The binder is meant to cover a patch of pseudoazurin made of loops and short stretches of helix, where methionines, prolines and other nonpolar side chains lie among polar and charged ones. Pseudoazurin is a copper protein that carries electrons, and this one comes from Gammaproteobacteria.

Target sequence: MSSISLRGAILALAMASTSALAADHEVKMLNQGKDGMMTFEPGFLNVAAGDTVTFLPTDMAHNTHSVLSPAEGATWNGSMGEKITVTLNKEGVYLYQCDPHLPLGMVGVIQVGEASNLKDAKKHAEGMNDRIAVNKERLQQYLGLVK

Starting minibinder, 71 residues: MSEEEVRRILEEILRMYKSMLEKAESPEEAEEIYKKFKKAMKAFEKLYPGVKVSGFLKEMLRDILRVLRRF

The predicted pose of the binder on its target:
């Protein structure tokens, strides 16, 4: 007859703890970026639920304003030149823009986990594109990166 | 957004498009830059109906005519 020590089982369980691994991401607001003029860089982000995104006013004449979020997802409406940080706890696709530069295609897409609202996001993006004159393909290119 | 804030943004856009126009390497490139600028002014006028864009359009027209003479 062999018995496993209760102290040995407790010690093994105590060694299993890990820290939460929420990551911090940065998006620059730029007059000129890799994707052309009036850009969020990167324009597409794929992040995990619980991650943060910080919008950096690298060039000062921009804001970040969420215009579509999944149900109960975060929303934000930054002032011009404001550095803001948002925590993204709800999975789905988020669409955002720079308000004065929407006609120039200053838009971005964040995917958080599963993109369950992708159909709604694509529909909303069609309406946004009616307001875009320059870089009109940009929003759809970013949405095409959603997995 | 105030009329002054919108005008300042339009001045920034004008400076950016004038810089692009100066660097244009063909008449076709210059004309495309000018077309995109006109579309941007029209879209801004639609979004902010109290803001007049005619001065910005006139200035860009003068610049495109000057640049096209180089070719």
């Amino acid at each position: 007859m062999s018995s496993i020590s209760l102290r040995g089982a407790i010690l093994a369980l105590a060694m299993a703890s890990t820290s939460a691994l929420a990551a911090d991401h940065e998006v620059k607001m730029l007059n000129q970026g890799k994707d052309g003029m009036m850009t969020f860089e990167p324009g597409f982000l794929n992040v995990a639920a619980g991650d943060t995104v910080t919008f950096l006013p690298t060039d000062m004449a921009h804001n970040t304003h969420s215009v579509l979020s999944p149900a109960e997802g975060a929303t934000w409406n930054g002032s011009m030149g404001e550095k803001i940080t948002v925590t993204l706890n709800k999975e789905g696709v988020y669409l955002y823009q720079c308000d004065p530069h929407l006609p120039l295609g200053m838009v971005g897409v964040i995917q958080v986990g599963e993109a369950s609202n992708l159909k709604d996001a694509k529909k909303h993006a069609e309406g946004m594109n009616d307001r875009i004159a320059v870089n009109k393909e940009r929003l759809q290119q970013y949405l095409g990166l959603v997995k | 957004m105030s009329e002054e804030e919108v005008r300042r943004i339009l001045e920034e856009i004008l400076r950016m498009y004038k810089s692009m126009l100066e660097k244009a390497e063909s008449p076709e490139e210059a004309e495309e830059i000018y077309k995109k600028f006109k579309k941007a002014m029209k879209a801004f006028e639609k979004l902010y109906p109290g803001v007049k864009v005619s001065g910005f359009l006139k200035e860009m027209l003068r610049d495109i005519l000057r640049v096209l003479r180089r070719f």

All structures and outcomes here come from computation, so they are plausible predictions that no experiment has checked. Each variant is built on the current lead and compared with it. The first lead is the starting design, which the model cannot place reliably on the target.

## Variant 1

Problem: What does the binder swap set M1->F/E12->D/F44->K/K46->R do to predicted binding?

Solution: It is expected to hurt. It enlarges the N-terminal residue, shortens an acid in helix 1 and replaces a helix 2 ring with a charge, beside a conservative exchange of bases. Neither design docks reliably, so contacts cannot explain the drop.

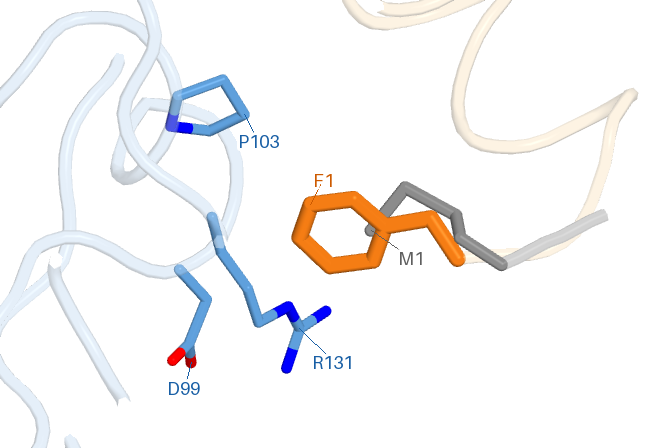
M1->F near target D99, P103 and R131, with the old binder overlaid on the new pose; in close-ups the old side chain is gray, the new one orange and target residues blue. Only one of the repeated predictions is pictured each time, with dashes for its possible hydrogen bonds; the text goes by what most predictions agree on, which may be fewer bonds.

## Variant 2

Problem: How does M1->L/M16->R/Y17->F/Y48->D compare with the current lead?

Solution: It scores below the lead. Charges replace largely nonpolar side chains at binder position 16, in helix 1, and 48, in a loop. That might cost packing, but the placement remains uncertain.

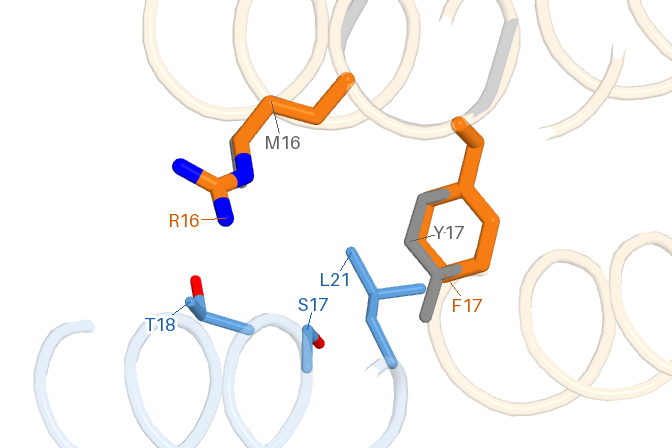
M16->R and Y17->F with target S17, T18 and L21, the old binder overlaid on the new pose.

## Variant 3

Problem: What follows from M1->F/I9->Y/E12->Q/F44->L?

Solution: Predicted binding is weaker. The binder gains rings at its N-terminus and in helix 1, loses one in helix 2 and gives up an acid. No dependable interface appears, and no single swap can be blamed.

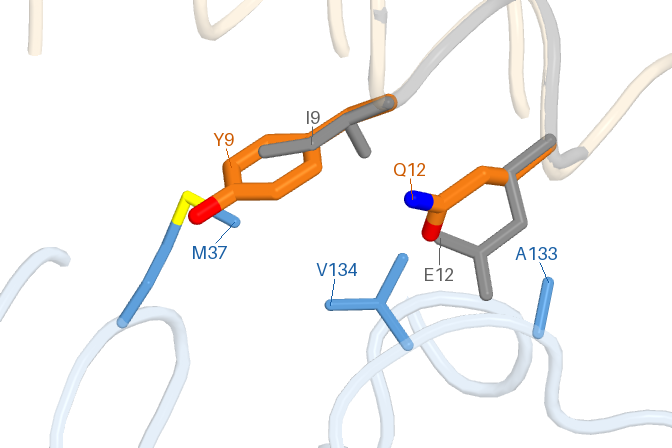
I9->Y and E12->Q with target M37, A133 and V134, the old binder overlaid on the new pose.

## Variant 4

Problem: How does A40->L/K46->Q/L47->D/Y48->T fare?

Solution: It is a poorer predicted binder. Binder position 40 grows within helix 2, while the helix's end and the next loop lose nonpolar bulk. With no settled binding mode, the cause stays open.

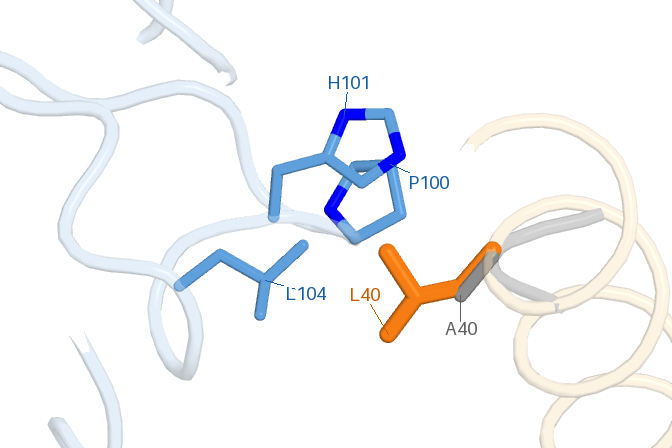
A40->L with target P100, H101 and L104, the old binder overlaid on the new pose.

## Variant 5

Problem: What is the effect of K46->L alone?

Solution: The swap is predicted to weaken binding. Leucine removes a positive charge from the binder's helix 2 and adds greasy surface, without producing a convincing fit to the target.

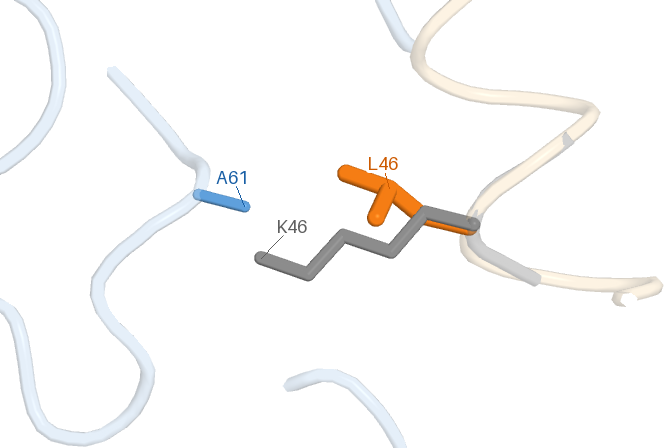
K46->L with target A61, the old binder overlaid on the new pose.

## Variant 6

Problem: What does the charge reversal K39->D do?

Solution: It is expected to hurt. Aspartate is a poorer helix former than lysine and could unsettle the binder's helix 2, though there are no trustworthy contacts to check that idea against.

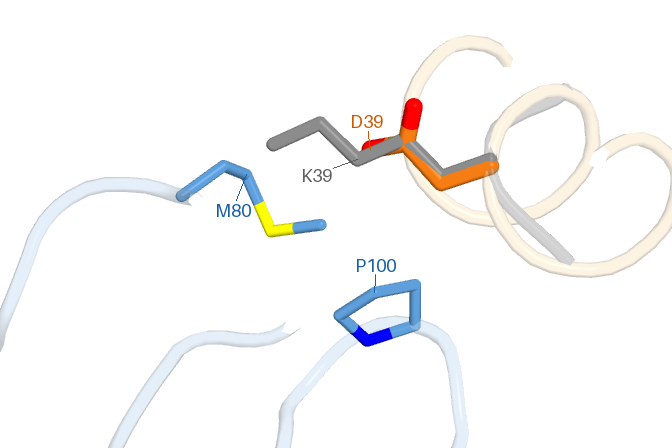
K39->D with target M80 and P100, the old binder overlaid on the new pose.

## Variant 7

Problem: Where does M1->V/I13->Y/M16->F/A40->Y stand against the lead?

Solution: It scores below it. The swaps add aromatic rings to binder helices 1 and 2 and shrink the first residue. The docking is still unresolved, and a joint result cannot show whether each ring is unwelcome.

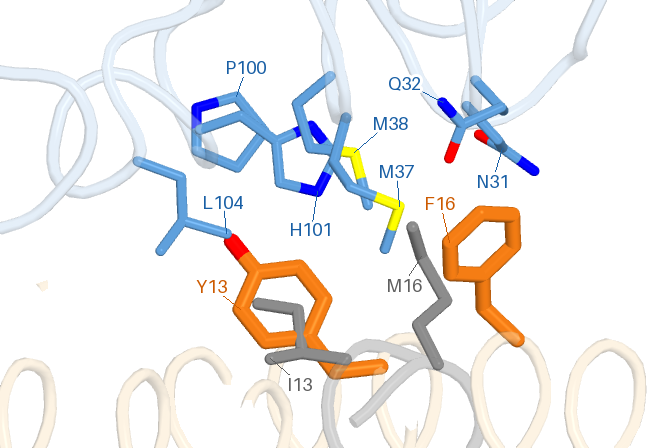
M16->F and I13->Y with target N31, Q32, M37, M38, P100, H101 and L104.

## Variant 8

Problem: How does E12->R change the prediction?

Solution: Predicted binding is weaker. A long positive side chain replaces an acid in the binder's helix 1. The loss belongs to this swap, but neither design sits firmly enough to reveal why.

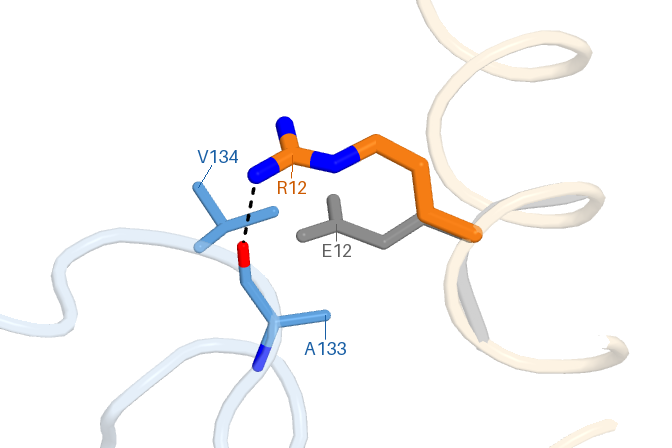
E12->R with target A133 and V134, the old binder overlaid on the new pose.

## Variant 9

Problem: What comes of Y48->F?

Solution: The variant is a poorer predicted binder. It removes only a hydroxyl from the binder loop after helix 2. The model still finds no reliable placement, leaving that group's role unknown.

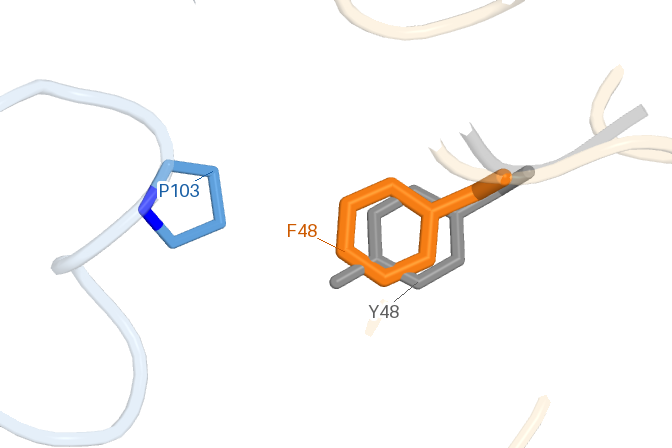
Y48->F with target P103, the old binder overlaid on the new pose.

## Variant 10

Problem: What is predicted for E12->K/M16->I/Y17->M/M20->F?

Solution: The set is expected to hurt. It reverses a charge and reshapes the nonpolar side chains along the binder's helix 1. Again no credible interface emerges to explain the result.

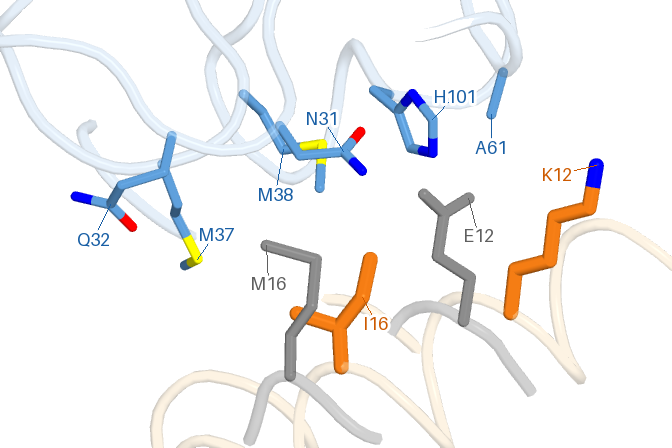
M16->I and E12->K with target N31, Q32, M37, M38, A61 and H101.

## Variant 11

Problem: What does A43->M do?

Solution: It is predicted to strengthen binding greatly, and the variant becomes the current lead. Where the alanine design had no dependable placement, binder M43 reaches from helix 2 to lie against target P103, R131 and A133. A long, flexible, nonpolar side chain can mold itself to a proline ring, a methyl group and the hydrocarbon stem of an arginine. It probably supplies an anchor that alanine is too short to provide.

The rest of the interface now comes into view. In helix 1, binder E12 hydrogen-bonds to target H101, and binder M16, Y17 and M20 gather at target M37. In helix 2, binder K36 meets target V134 and binder F44 meets target P103.

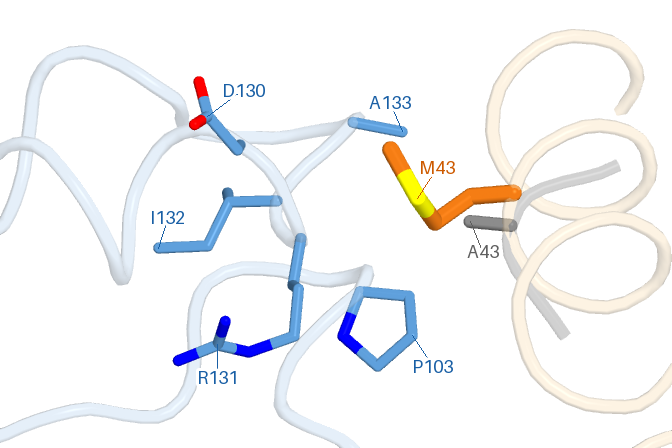
A43->M with target P103, D130, R131, I132 and A133.

## Variant 12

Problem: How does E12->L/M16->I/K36->I/M43->I compare with the current lead?

Solution: It scores far below, and the model can no longer place the binder with confidence. Every swap alters a contact. Leucine cannot keep binder E12's hydrogen bond to target H101. Isoleucines replace binder M16 against target N31, M37 and M38, binder K36 against target V134, and binder M43 against target P103, R131 and A133.

Isoleucine branches near the backbone and lacks methionine's reach. Losing the M43 anchor is a plausible cause, although this variant does not isolate it.

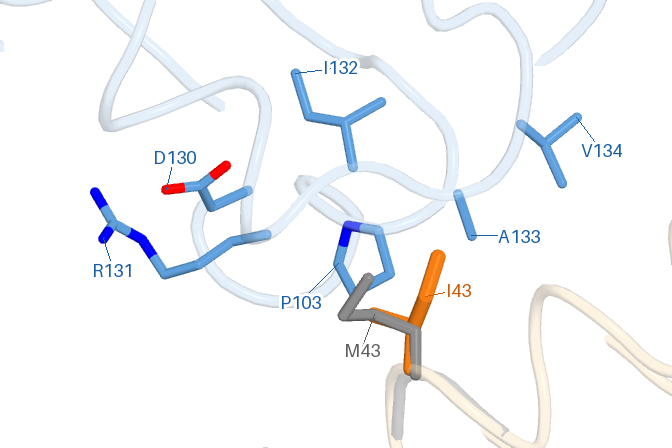
M43->I with target P103, D130, R131, I132, A133 and V134, the variant overlaid on the earlier design's pose.

## Variant 13

Problem: What happens with M16->E/Y17->R/K36->N/A40->P?

Solution: Predicted binding is much weaker, and the defined docking is lost even though binder M43 remains. Binder positions 16 and 17 had covered target M37, and charges are poor partners for a methionine. Asparagine shortens the side chain that reached target V134. Proline may distort helix 2 where binder A40 grazed target L104, A133 and V134. Any of these could contribute.

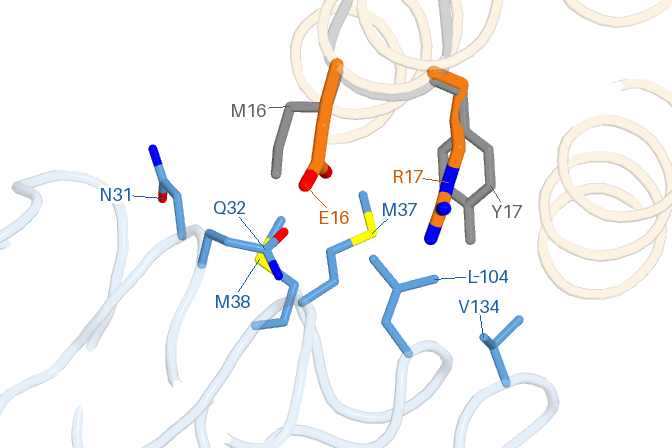
M16->E and Y17->R with target N31, Q32, M37, M38, L104 and V134, the variant overlaid on the earlier design's pose.

## Variant 14

Problem: What is the effect of K36->Q alone?

Solution: Predicted binding is essentially unchanged, so the lead stays. In the binder's helix 2, glutamine rests against target V134 just as lysine does. The contact seems to use the hydrocarbon stem that both share, with no need for a positive charge.

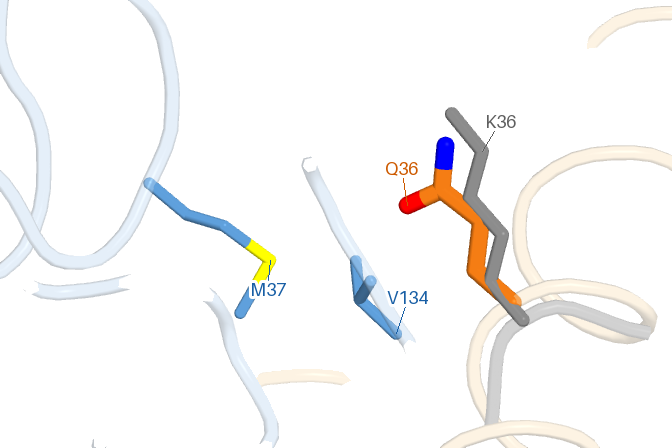
K36->Q with target M37 and V134.

## Variant 15

Problem: How does M16->F/Y17->F/K36->Q/F44->Y fare?

Solution: It is a better predicted binder and becomes the current lead, with all four swaps carried forward. Binder F16 keeps the methionine's contacts with target N31, M37 and M38, while binder F17 stays on target M37. Aromatic faces pair well with methionine's polarizable sulfur. Binder Q36 still touches target V134.

In helix 2, binder Y44 keeps its ring against target P103, and its hydroxyl adds a hydrogen bond to the backbone of target P100. That bond is an appealing explanation, but better packing in helix 1 could matter too. Only K36->Q has been tried alone, and it was neutral. M16->F and Y17->F also appeared in losing variants 7 and 2, respectively, so a swap should not be judged by its group's result.

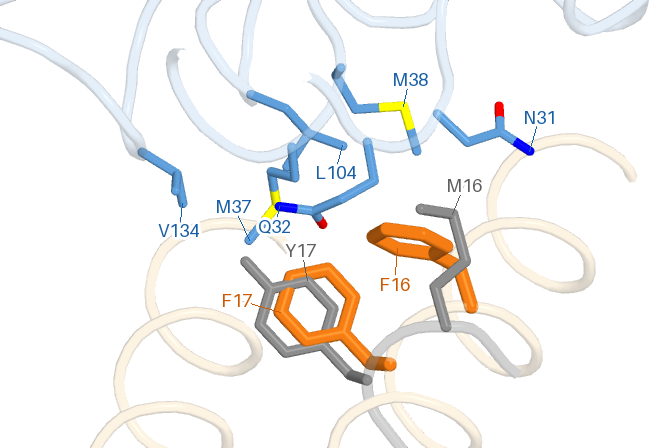
M16->F and Y17->F with target N31, Q32, M37, M38, L104 and V134.

## Variant 16

Problem: What does M20->L do to predicted binding?

Solution: The variant scores about level with the lead and is not kept. In helix 1, binder M20 sits against target M37, whereas the shorter leucine only brushes target Q32 and M37. Binder F16 meanwhile picks up contact with target Q32, which may offset the looser fit.

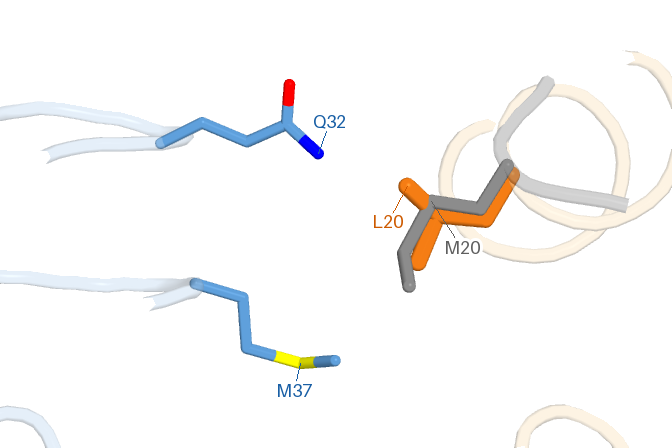
M20->L with target Q32 and M37.

## Variant 17

Problem: What follows from A40->M?

Solution: It is predicted to weaken binding sharply. Binder A40, in helix 2, lightly touches target L104, A133 and V134. Methionine presses against target L104 but loses the other light contacts, and binder Y44 now also meets L104.

Those added contacts do not explain the drop. Possibly the space suits only a small residue, and a larger one shifts the helix. This fits the losing variants with leucine, tyrosine or proline here, although each carried other swaps.

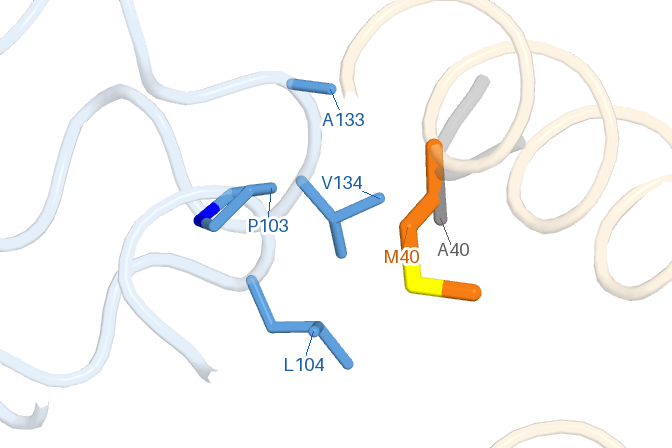
A40->M with target P103, L104, A133 and V134.

## Variant 18

Problem: How does the charge reversal R15->E affect the design?

Solution: Predicted binding hardly moves, and the lead is retained. Neither side chain at this helix 1 position makes lasting contact with the target. Nearby binder E12 does lose its hydrogen bond to target H101, perhaps because the new acid repels it. The level outcome suggests that this bond is dispensable here.

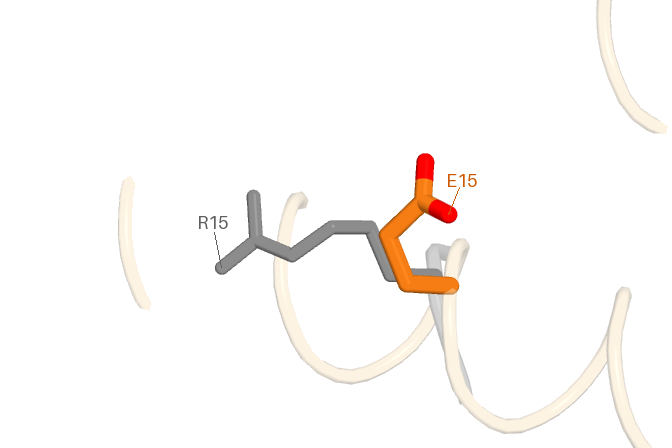
R15->E, with no target residue close enough to be drawn.

## Variant 19

Problem: What is the outcome of E45->K?

Solution: The variant scores about the same as the lead and is not adopted. Although it neighbors binder Y44 in helix 2, position 45 has no consistent target contact with either charge, which probably explains the indifference.

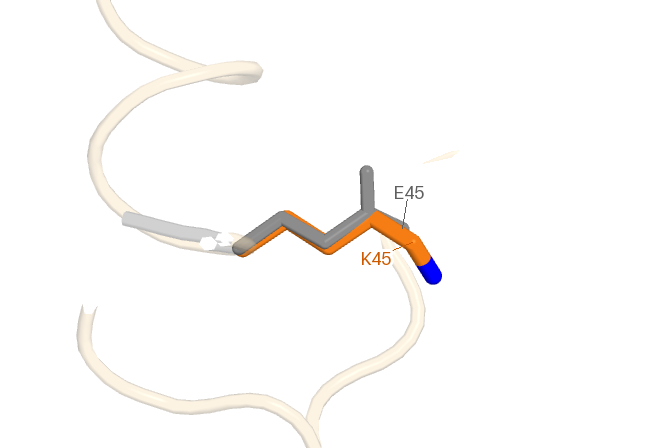
E45->K, with no target residue close enough to be drawn.

## The resulting design

The best design is variant 15, which differs from the start by M16->F/Y17->F/K36->Q/A43->M/F44->Y. It is a far better predicted binder than the starting design, and its interface is modelled with confidence.

Final sequence: MSEEEVRRILEEILRFFKSMLEKAESPEEAEEIYKQFKKAMKMYEKLYPGVKVSGFLKEMLRDILRVLRRF

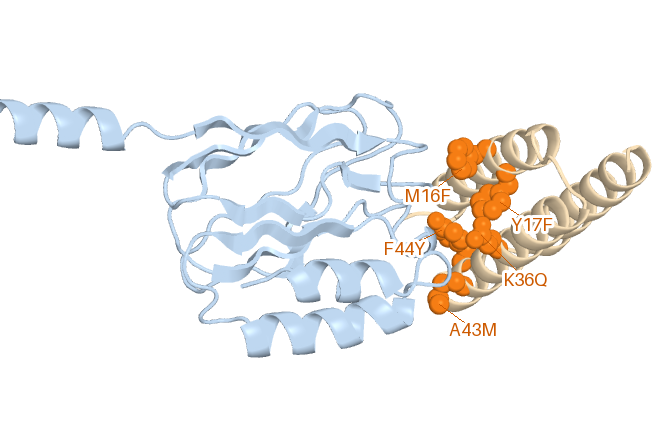
The whole final complex, with the target pale blue, the binder pale orange and the side chains that differ from the start as orange spheres.

## What the target wants

The predictions favor a mostly nonpolar face spread over two binder helices. The clearest preference is for a long, flexible side chain at binder position 43, where methionine fits against target P103, R131 and A133. Beside it, binder Y44 offers a ring to target P103 and a hydrogen bond to the backbone of target P100. Binder L47 adds contact with target R131, and either glutamine or lysine at binder position 36 serves against target V134.

On helix 1, the favored design surrounds target M37 with binder F16, F17 and M20, with F16 also reaching target N31 and M38; leucine is tolerated at 20. The phenylalanines and Y44 are supported only as a group. Binder M1 and I9 cover target P100, and binder I13 lies against target H101 and L104. Binder E12's hydrogen bond to target H101 appears optional, and binder positions 15 and 45 accept either charge.

The predictions argue most directly against enlarging binder A40, which faces target L104, A133 and V134. With less certainty, since the swaps came in groups, they also disfavor proline there, charges at binder positions 16 and 17, and isoleucine in place of binder M43.